# Fitting an antibody to a bacterial BON domain

The binder covers a patch of a bacterial BON domain-containing protein made of two helical stretches and neighbouring loops, where acidic side chains mix with small polar ones.

Target: MDQSNDPADVEMTRKIRDAITSSEGLSVNARNVKVITQGGSVVLRGPVESEQEKQTIESIARNAAGGGRVDNQLEVAPGT

Starting antibody Fv: VH: QVQLQQSGADLVRPGASVKLSCTASGFTSTSYYMHWVKQRPEQGLEWIGRIRPRSGDTKYAPKFQDKATLTADTSSNTAYLQLSSLTSEDTAVYYCGRDLNIDSWGQGTTLTVSS VL: DIVMTQSQKLMSTSVGDRVSITCKASQIITIMLAWYQQKPGQSPKPLIYLVSNRQTGVPDRFTGSGSGTDFTLTINNVQSDDLADYFCLQRYKAGRTFGAGTKLELK

Folding the sequences together gives this model.
Amino acid sequence: MDQSNDPADVEMTRKIRDAITSSEGLSVNARNVKVITQGGSVVLRGPVESEQEKQTIESIARNAAGGGRVDNQLEVAPGT
Amino acid sequence: QVQLQQSGADLVRPGASVKLSCTASGFTSTSYYMHWVKQRPEQGLEWIGRIRPRSGDTKYAPKFQDKATLTADTSSNTAYLQLSSLTSEDTAVYYCGRDLNIDSWGQGTTLTVSS
Amino acid sequence: DIVMTQSQKLMSTSVGDRVSITCKASQIITIMLAWYQQKPGQSPKPLIYLVSNRQTGVPDRFTGSGSGTDFTLTINNVQSDDLADYFCLQRYKAGRTFGAGTKLELK
Repeated sequence: MDQSNDPADVEMTRKIRDAITSSEGLSVNARNVKVITQGGSVVLRGPVESEQEKQTIESIARNAAGGGRVDNQLEVAPGT
Repeated sequence: QVQLQQSGADLVRPGASVKLSCTASGFTSTSYYMHWVKQRPEQGLEWIGRIRPRSGDTKYAPKFQDKATLTADTSSNTAYLQLSSLTSEDTAVYYCGRDLNIDSWGQGTTLTVSS
Repeated sequence: DIVMTQSQKLMSTSVGDRVSITCKASQIITIMLAWYQQKPGQSPKPLIYLVSNRQTGVPDRFTGSGSGTDFTLTINNVQSDDLADYFCLQRYKAGRTFGAGTKLELK
């Protein structure tokens, strides 16, 4: 899925990015995950350092998507 | 399943320093944060700060920036809270708590600062 | 600093009732809110993380809701074992802050 240029999708990506960077305690990897929005749907990709980071980013995305689909492809990278 | 075991109660004089410990046991990820929380009966719970033991990265609440020092020893799975220049205001129960959600808590260590 | 306000310090209830404990943030914290239970002489016990996710072992009669600044912990069918202090905690920016707590007692 490629990032949409639709203003609503672009704003959703911005909201998700802002919430991720504002969250206390997220690792550098978690703060740099890829967020892709299209047609109100979200795809999350990249490494995170724990299951709790994965859950945190998923919850942020679901809150921003307001019932849109969230495809969480984040991978917990052990030992980082 | 994760257990956090804290050091025992301590009685110290004003002006001294103390180092409290928190040892994790059970199956644990190597990628976690350890938090410290102060509780006084009438003041509630106050977050002191947290450390990421793997990197030594710390963050402190502004109130505790000049009072507390957080360290960790990954080889023993132990985190430490050092409190300096103790006063009666430091008399409290101190808890350690694990991970982003603070979903595991130690039993608490009672510190009494008395002349 | 983000101030977490629990406007009710003491709530009286009866076994079987439904109770709602509120927590308000001084600024938008999105969904970065947790709830803890504490009984006398014990450490805090985690109940709910990220607004609505129950910790393992927490009965489903505990539910959390809210977003932004206004958050609620609801206890359905209150049991005598639920008598405790309840605290909210934010983890948004600039560290973490707790609410002052709400004590739940029987009438």

H: and L: mark the binder's heavy and light chains, numbered sequentially rather than by an antibody scheme; unprefixed residues belong to the target. Each candidate modifies the baseline, the best design so far. All structures and binding effects are computed and await experimental testing.

## H:D99N

Problem: H:D99, in CDR-H3, packs against Q52. Is H:D99N a stronger predicted binder?

Solution: Yes, much stronger, and it becomes the baseline. Asparagine only grazes Q52, while L:R96 gains packing against E24. Shedding negative charge near an acidic surface, while keeping size and polarity, probably helps.

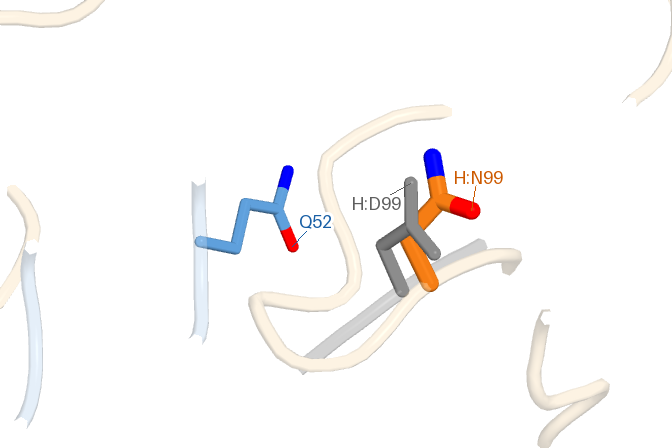
H:D99N beside Q52, with the old side chain gray, the new one orange and target residues blue. In every panel, a dashed line is a polar contact in that particular model; only those that persist from model to model count as bonds in the text.

## H:N99G

Problem: H:N99 grazes Q52. In the model, does H:N99G tighten or loosen the complex?

Solution: It loosens it. Glycine still brushes Q52, but H:N101 loses its contacts there and L:R91 switches its hydrogen bond from T56 to S23. Glycine may leave the loop too flexible.

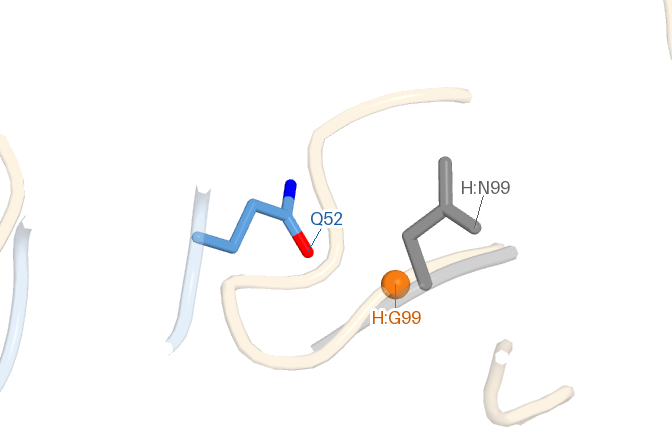
H:N99G beside Q52.

## L:R91L

Problem: L:R91, in CDR-L3, hydrogen-bonds to T56 and pairs backbone to backbone with E24. Briefly: L:R91L and predicted binding?

Solution: Severely impaired, with no reliable binding arrangement. Leucine may be too short and nonpolar for this spot.

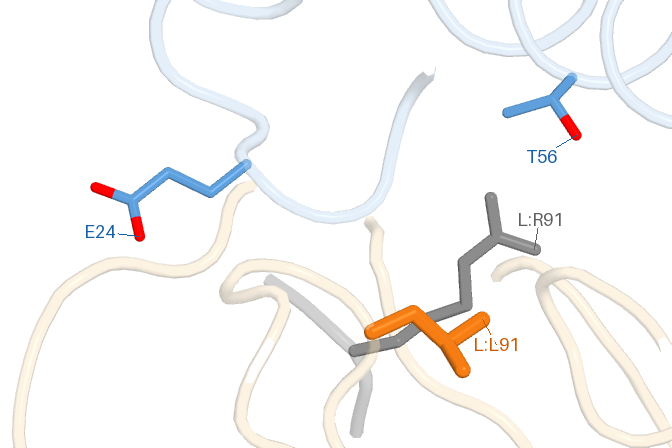
L:R91L with E24 and T56.

## H:K59N and L:R91T

Problem: H:K59, in CDR-H2, skims E24; L:R91 bonds to E24 and T56. True or false: with H:K59N and L:R91T, predicted binding falls below the baseline.

Solution: True, far below, and the model cannot place the binder convincingly. Both replacements remove long, positive side chains near E24, so their effects are inseparable.

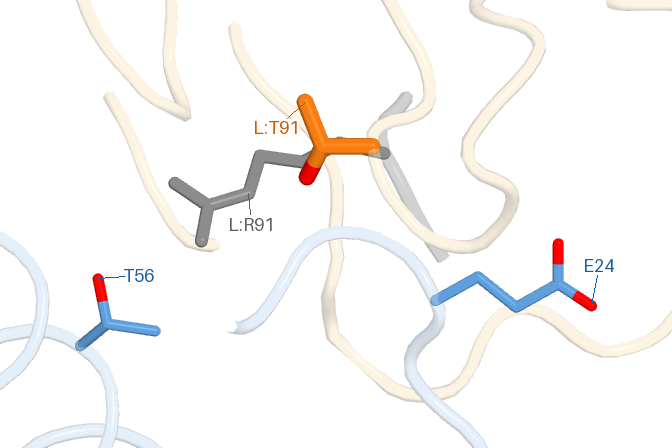
L:R91T with E24 and T56.

## H:N99W

Problem: H:N99 lightly touches Q52. Would H:N99W help or hurt the modelled interaction?

Solution: Hurt, considerably. Tryptophan packs against Q52, but L:R96 loses its packing on E24. With glycine also unfavorable, this position seems to prefer a modest, neutral side chain.

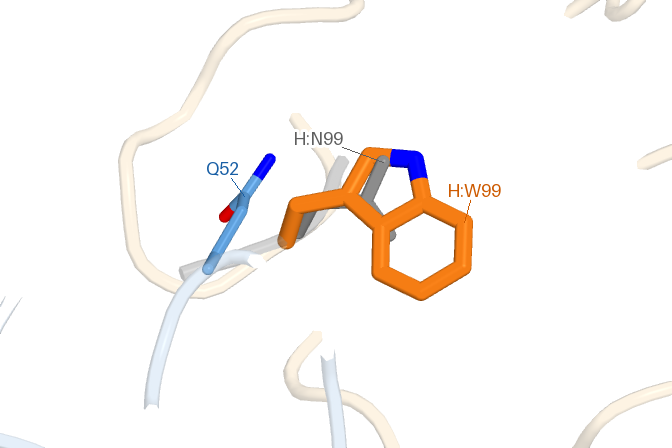
H:N99W beside Q52.

## H:Y33L

Problem: H:Y33, in CDR-H1, rests on G25 and hydrogen-bonds to its backbone. Does H:Y33L compromise predicted binding?

Solution: No, it strengthens it and joins the baseline. Leucine still covers G25, while H:R52 trades its E49 salt bridge for a hydrogen bond to the G25 backbone and packing on S27. The smaller side chain probably lets that arginine reach the loop.

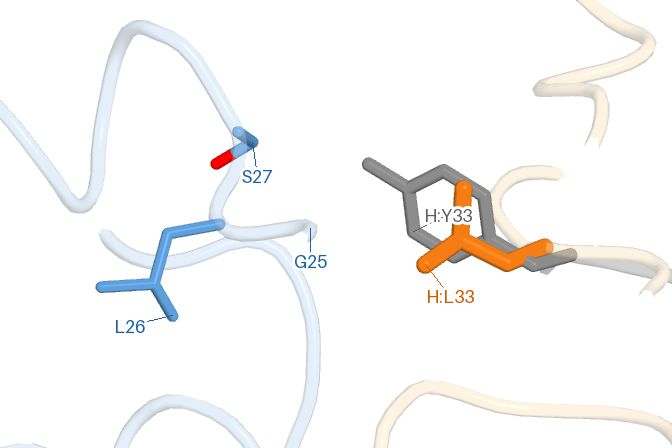
H:Y33L with G25, L26 and S27.

## H:N99I and H:D103P

Problem: H:N99 grazes Q52, and H:D103, also in CDR-H3, hydrogen-bonds to it. Does H:N99I with H:D103P give a stronger predicted binder?

Solution: No, a far weaker one, without a dependable placement. Either branched isoleucine or rigid proline could distort the loop.

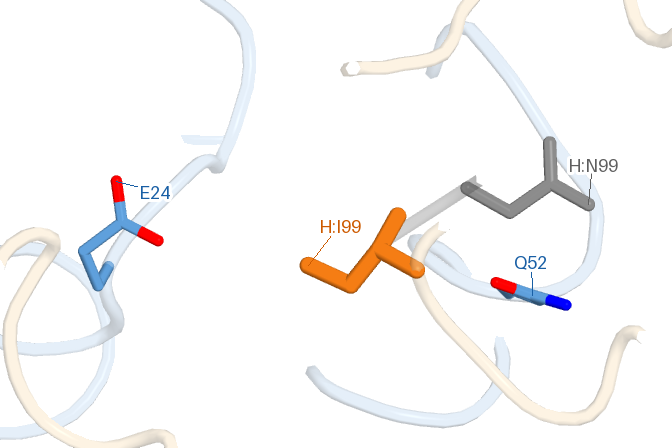
H:N99I laid onto the baseline's pose, with E24 and Q52.

## L:T30I and L:I31V

Problem: In CDR-L1, L:T30 makes no lasting contact, while L:I31 lies against S59, I60 and N63. Do L:T30I and L:I31V tighten or loosen the modelled complex?

Solution: They tighten it, and both enter the baseline. L:I30 brushes A19, I60 and N63; L:V31 keeps S59 and N63. Packing also appears between L:M32 and T56, L:L50 and Q55, and L:Y92 and A19. The light chain seemingly settles better against the helices, though this candidate cannot separate the replacements.

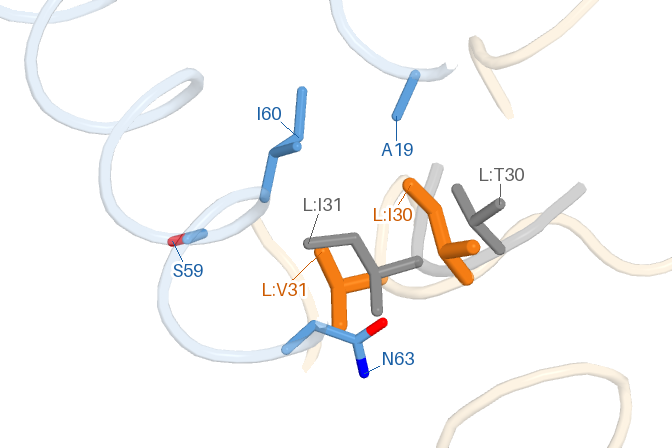
L:T30I and L:I31V with A19, S59, I60 and N63.

## L:Y49Q

Problem: Framework residue L:Y49 packs against Q55 and hydrogen-bonds to it. Briefly: L:Y49Q and predicted binding?

Solution: Little effect, so the baseline stands. Glutamine makes no steady contact, suggesting the tyrosine's hold on Q55 contributes little.

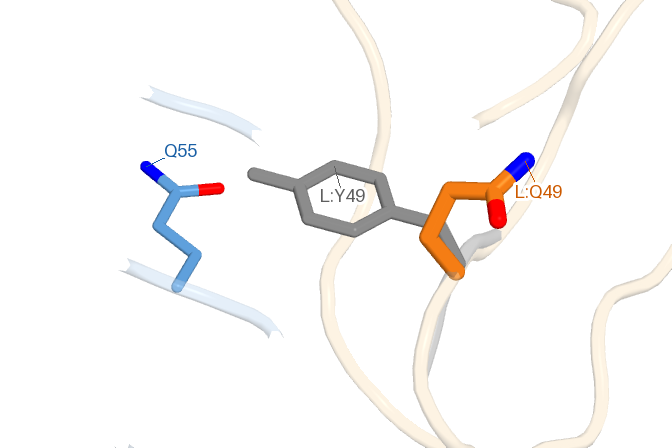
L:Y49Q beside Q55.

## L:M32T and L:Y92I

Problem: L:M32 (CDR-L1) covers T56 and I60; L:Y92 (CDR-L3) covers A19 and S22. True or false: with L:M32T and L:Y92I, predicted binding drops.

Solution: False; it stays about level, and neither is kept. Both smaller residues only skim the target, but L:I30 now packs on N63 and L:V31 on I60, perhaps compensating.

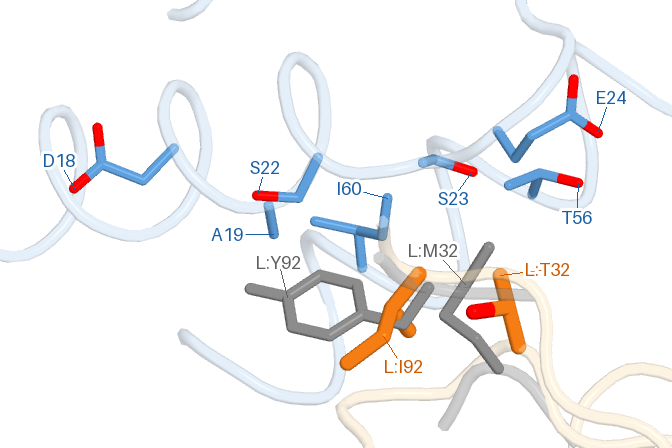
L:M32T and L:Y92I with D18, A19, S22, S23, E24, T56 and I60.

## L:Y49D

Problem: L:Y49 rests against and bonds to Q55. Would L:Y49D help or hurt the modelled interaction?

Solution: Neither, really, and tyrosine stays. Aspartate has no lasting contact, and H:L100 and H:N101 lose their backbone hydrogen bonds to Q52. The contacts do not explain why this costs so little.

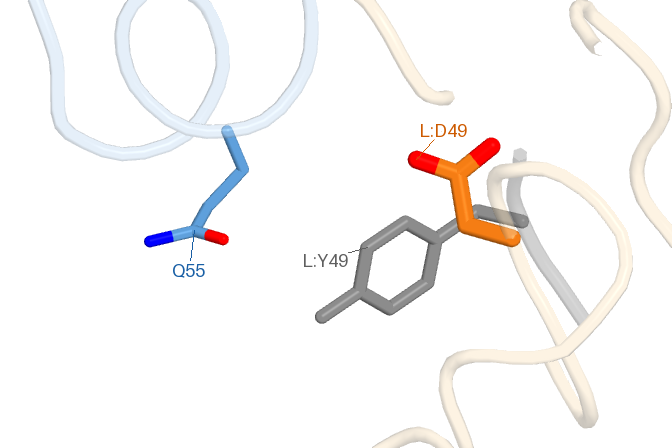
L:Y49D beside Q55.

## H:R54I and H:D103Y

Problem: H:R54, in CDR-H2, brushes G79 and T80; H:D103 hydrogen-bonds to Q52. Do H:R54I and H:D103Y compromise predicted binding?

Solution: Yes, severely; no credible arrangement emerges. A bulky tyrosine might crowd the region around Q52, but either replacement could be responsible.

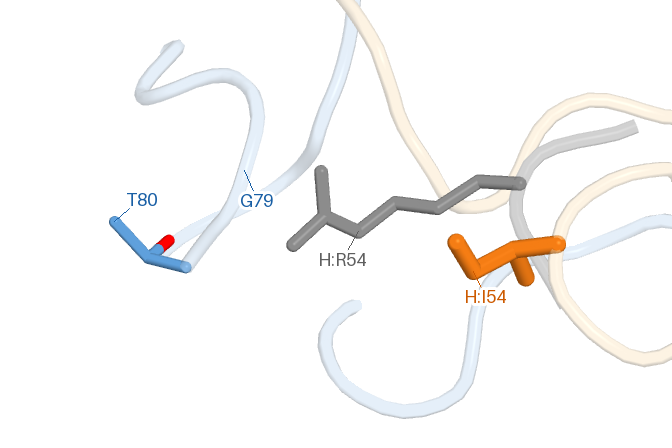
H:R54I with G79 and T80.

## H:L100W

Problem: H:L100, in CDR-H3, nestles among G25, Q52 and E53, its backbone hydrogen-bonding to Q52. Is H:L100W a stronger predicted binder?

Solution: No, much weaker. Tryptophan gives up those contacts to lie against T56, and L:R91 loses its hydrogen bond there. The ring is probably too large for leucine's niche.

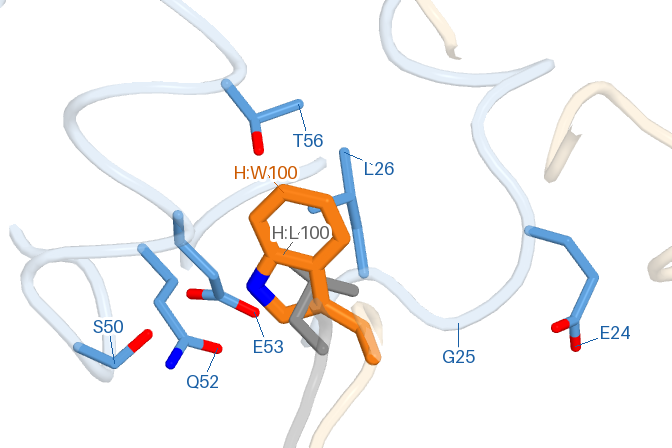
H:L100W with E24, G25, L26, S50, Q52, E53 and T56.

## L:V31I

Problem: L:V31 packs against S59 and N63. Does L:V31I tighten or loosen the modelled complex?

Solution: Neither appreciably, so valine stays. Isoleucine touches the same two residues. Since this reversion costs little, the earlier paired gain probably comes from L:T30I.

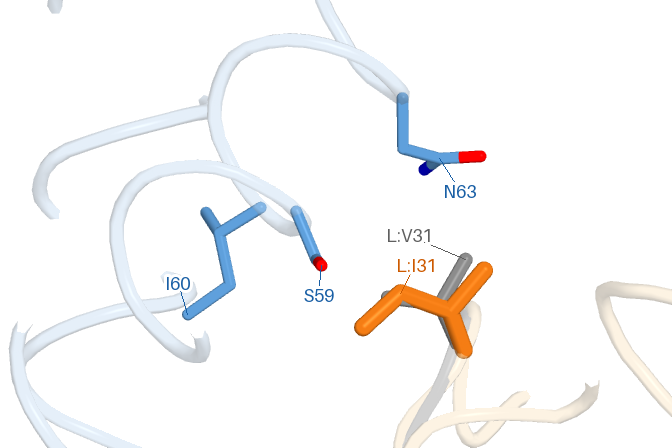
L:V31I with S59, I60 and N63.

## H:L100G

Problem: H:L100 contacts G25, Q52 and E53. Briefly: H:L100G and predicted binding?

Solution: Greatly impaired. The backbone hydrogen bond to Q52 survives, but the side-chain packing vanishes, along with several light-chain contacts to Q55, T56 and S59. This niche apparently needs filling without crowding.

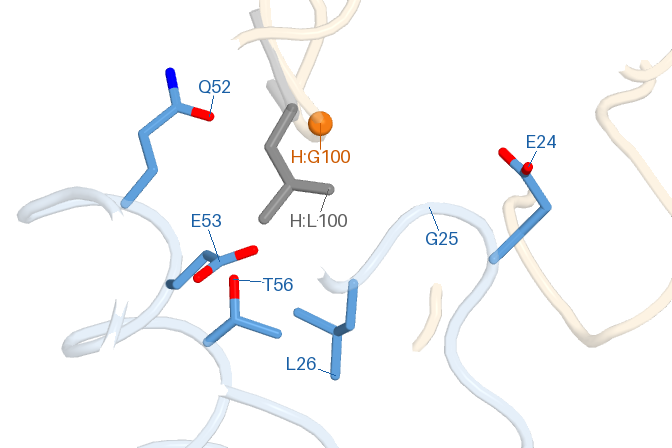
H:L100G with E24, G25, L26, Q52, E53 and T56.

## H:D103N and L:R91Y

Problem: H:D103 bonds to Q52, and L:R91 to E24 and T56. True or false: with H:D103N and L:R91Y, predicted binding drops.

Solution: False; it is about unchanged, and the baseline stands. H:N103 only grazes Q52 and L:Y91 grazes E24, while H:K59 and L:I30 gain packing. Arginine is thus replaceable in this pairing. Tyrosine may supply bulk that leucine and threonine lack, or H:D103N may offset a loss.

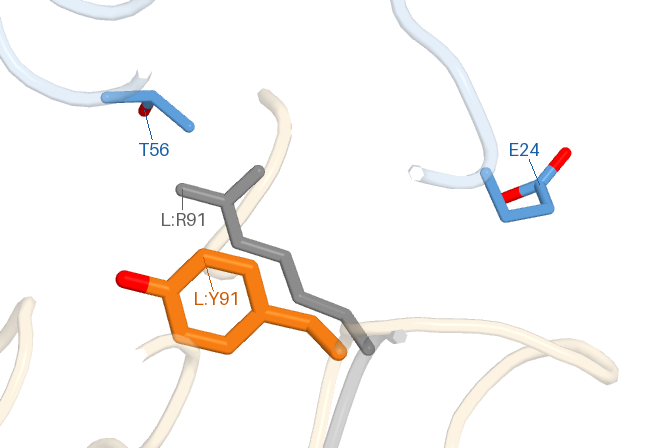
L:R91Y with E24 and T56.

## H:R54L

Problem: H:R54 skims G79 and T80. Would H:R54L help or hurt the modelled interaction?

Solution: Neither, and it is not kept. Leucine makes no steady contact, so the target's tail seems to matter little. This points toward H:D103Y in the earlier pairing, although isoleucine and leucine can behave differently.

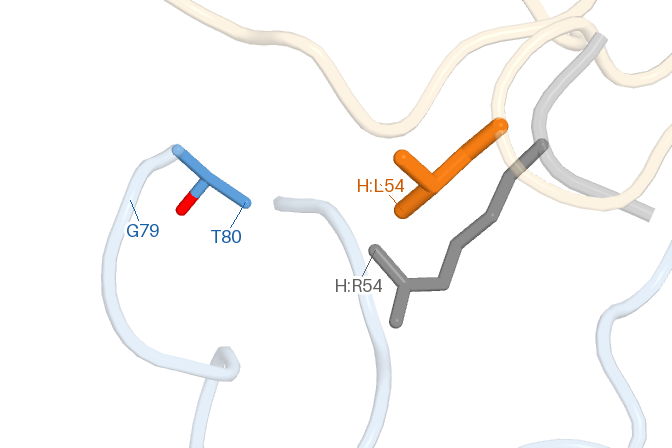
H:R54L with G79 and T80.

## What the target wants

The best design carries H:Y33L, H:D99N, L:T30I and L:I31V. It has a confidently modelled interface and is predicted to bind far better than the start.

Final design: VH: QVQLQQSGADLVRPGASVKLSCTASGFTSTSYLMHWVKQRPEQGLEWIGRIRPRSGDTKYAPKFQDKATLTADTSSNTAYLQLSSLTSEDTAVYYCGRNLNIDSWGQGTTLTVSS VL: DIVMTQSQKLMSTSVGDRVSITCKASQIIIVMLAWYQQKPGQSPKPLIYLVSNRQTGVPDRFTGSGSGTDFTLTINNVQSDDLADYFCLQRYKAGRTFGAGTKLELK

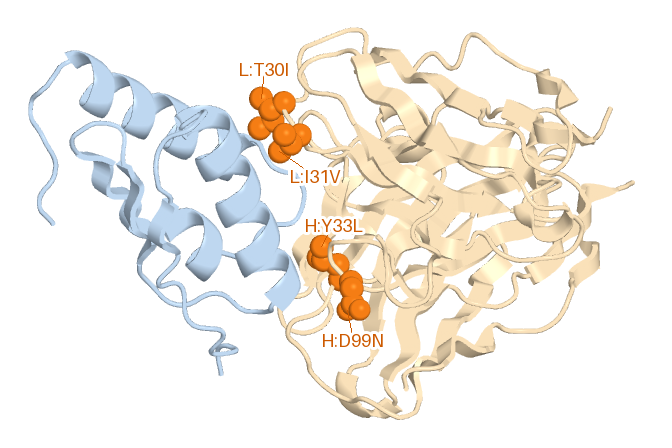
The final complex, target pale blue and binder pale orange, with side chains that differ from the start as orange spheres.

The predictions favor an interface built around E24, G25 and Q52. Leucine at H:100 fills the niche among G25, Q52 and E53, supported by a small, neutral amide at H:99. Leucine at H:33 covers G25 and appears to leave room for H:R52. H:R50 and L:R96 form salt bridges with E24, though neither is varied here. L:91 seems to need a large side chain with a polar end, while branched hydrophobic residues at L:30 and L:31 suit the helix bearing S59, I60 and N63.

L:49 and H:54 look permissive. The predictions argue against glycine or tryptophan at H:99 and H:100, aspartate at H:99 and leucine at L:91. Threonine at L:91, isoleucine at H:99, and proline or tyrosine at H:103 are also suspect, though each appears only alongside another replacement.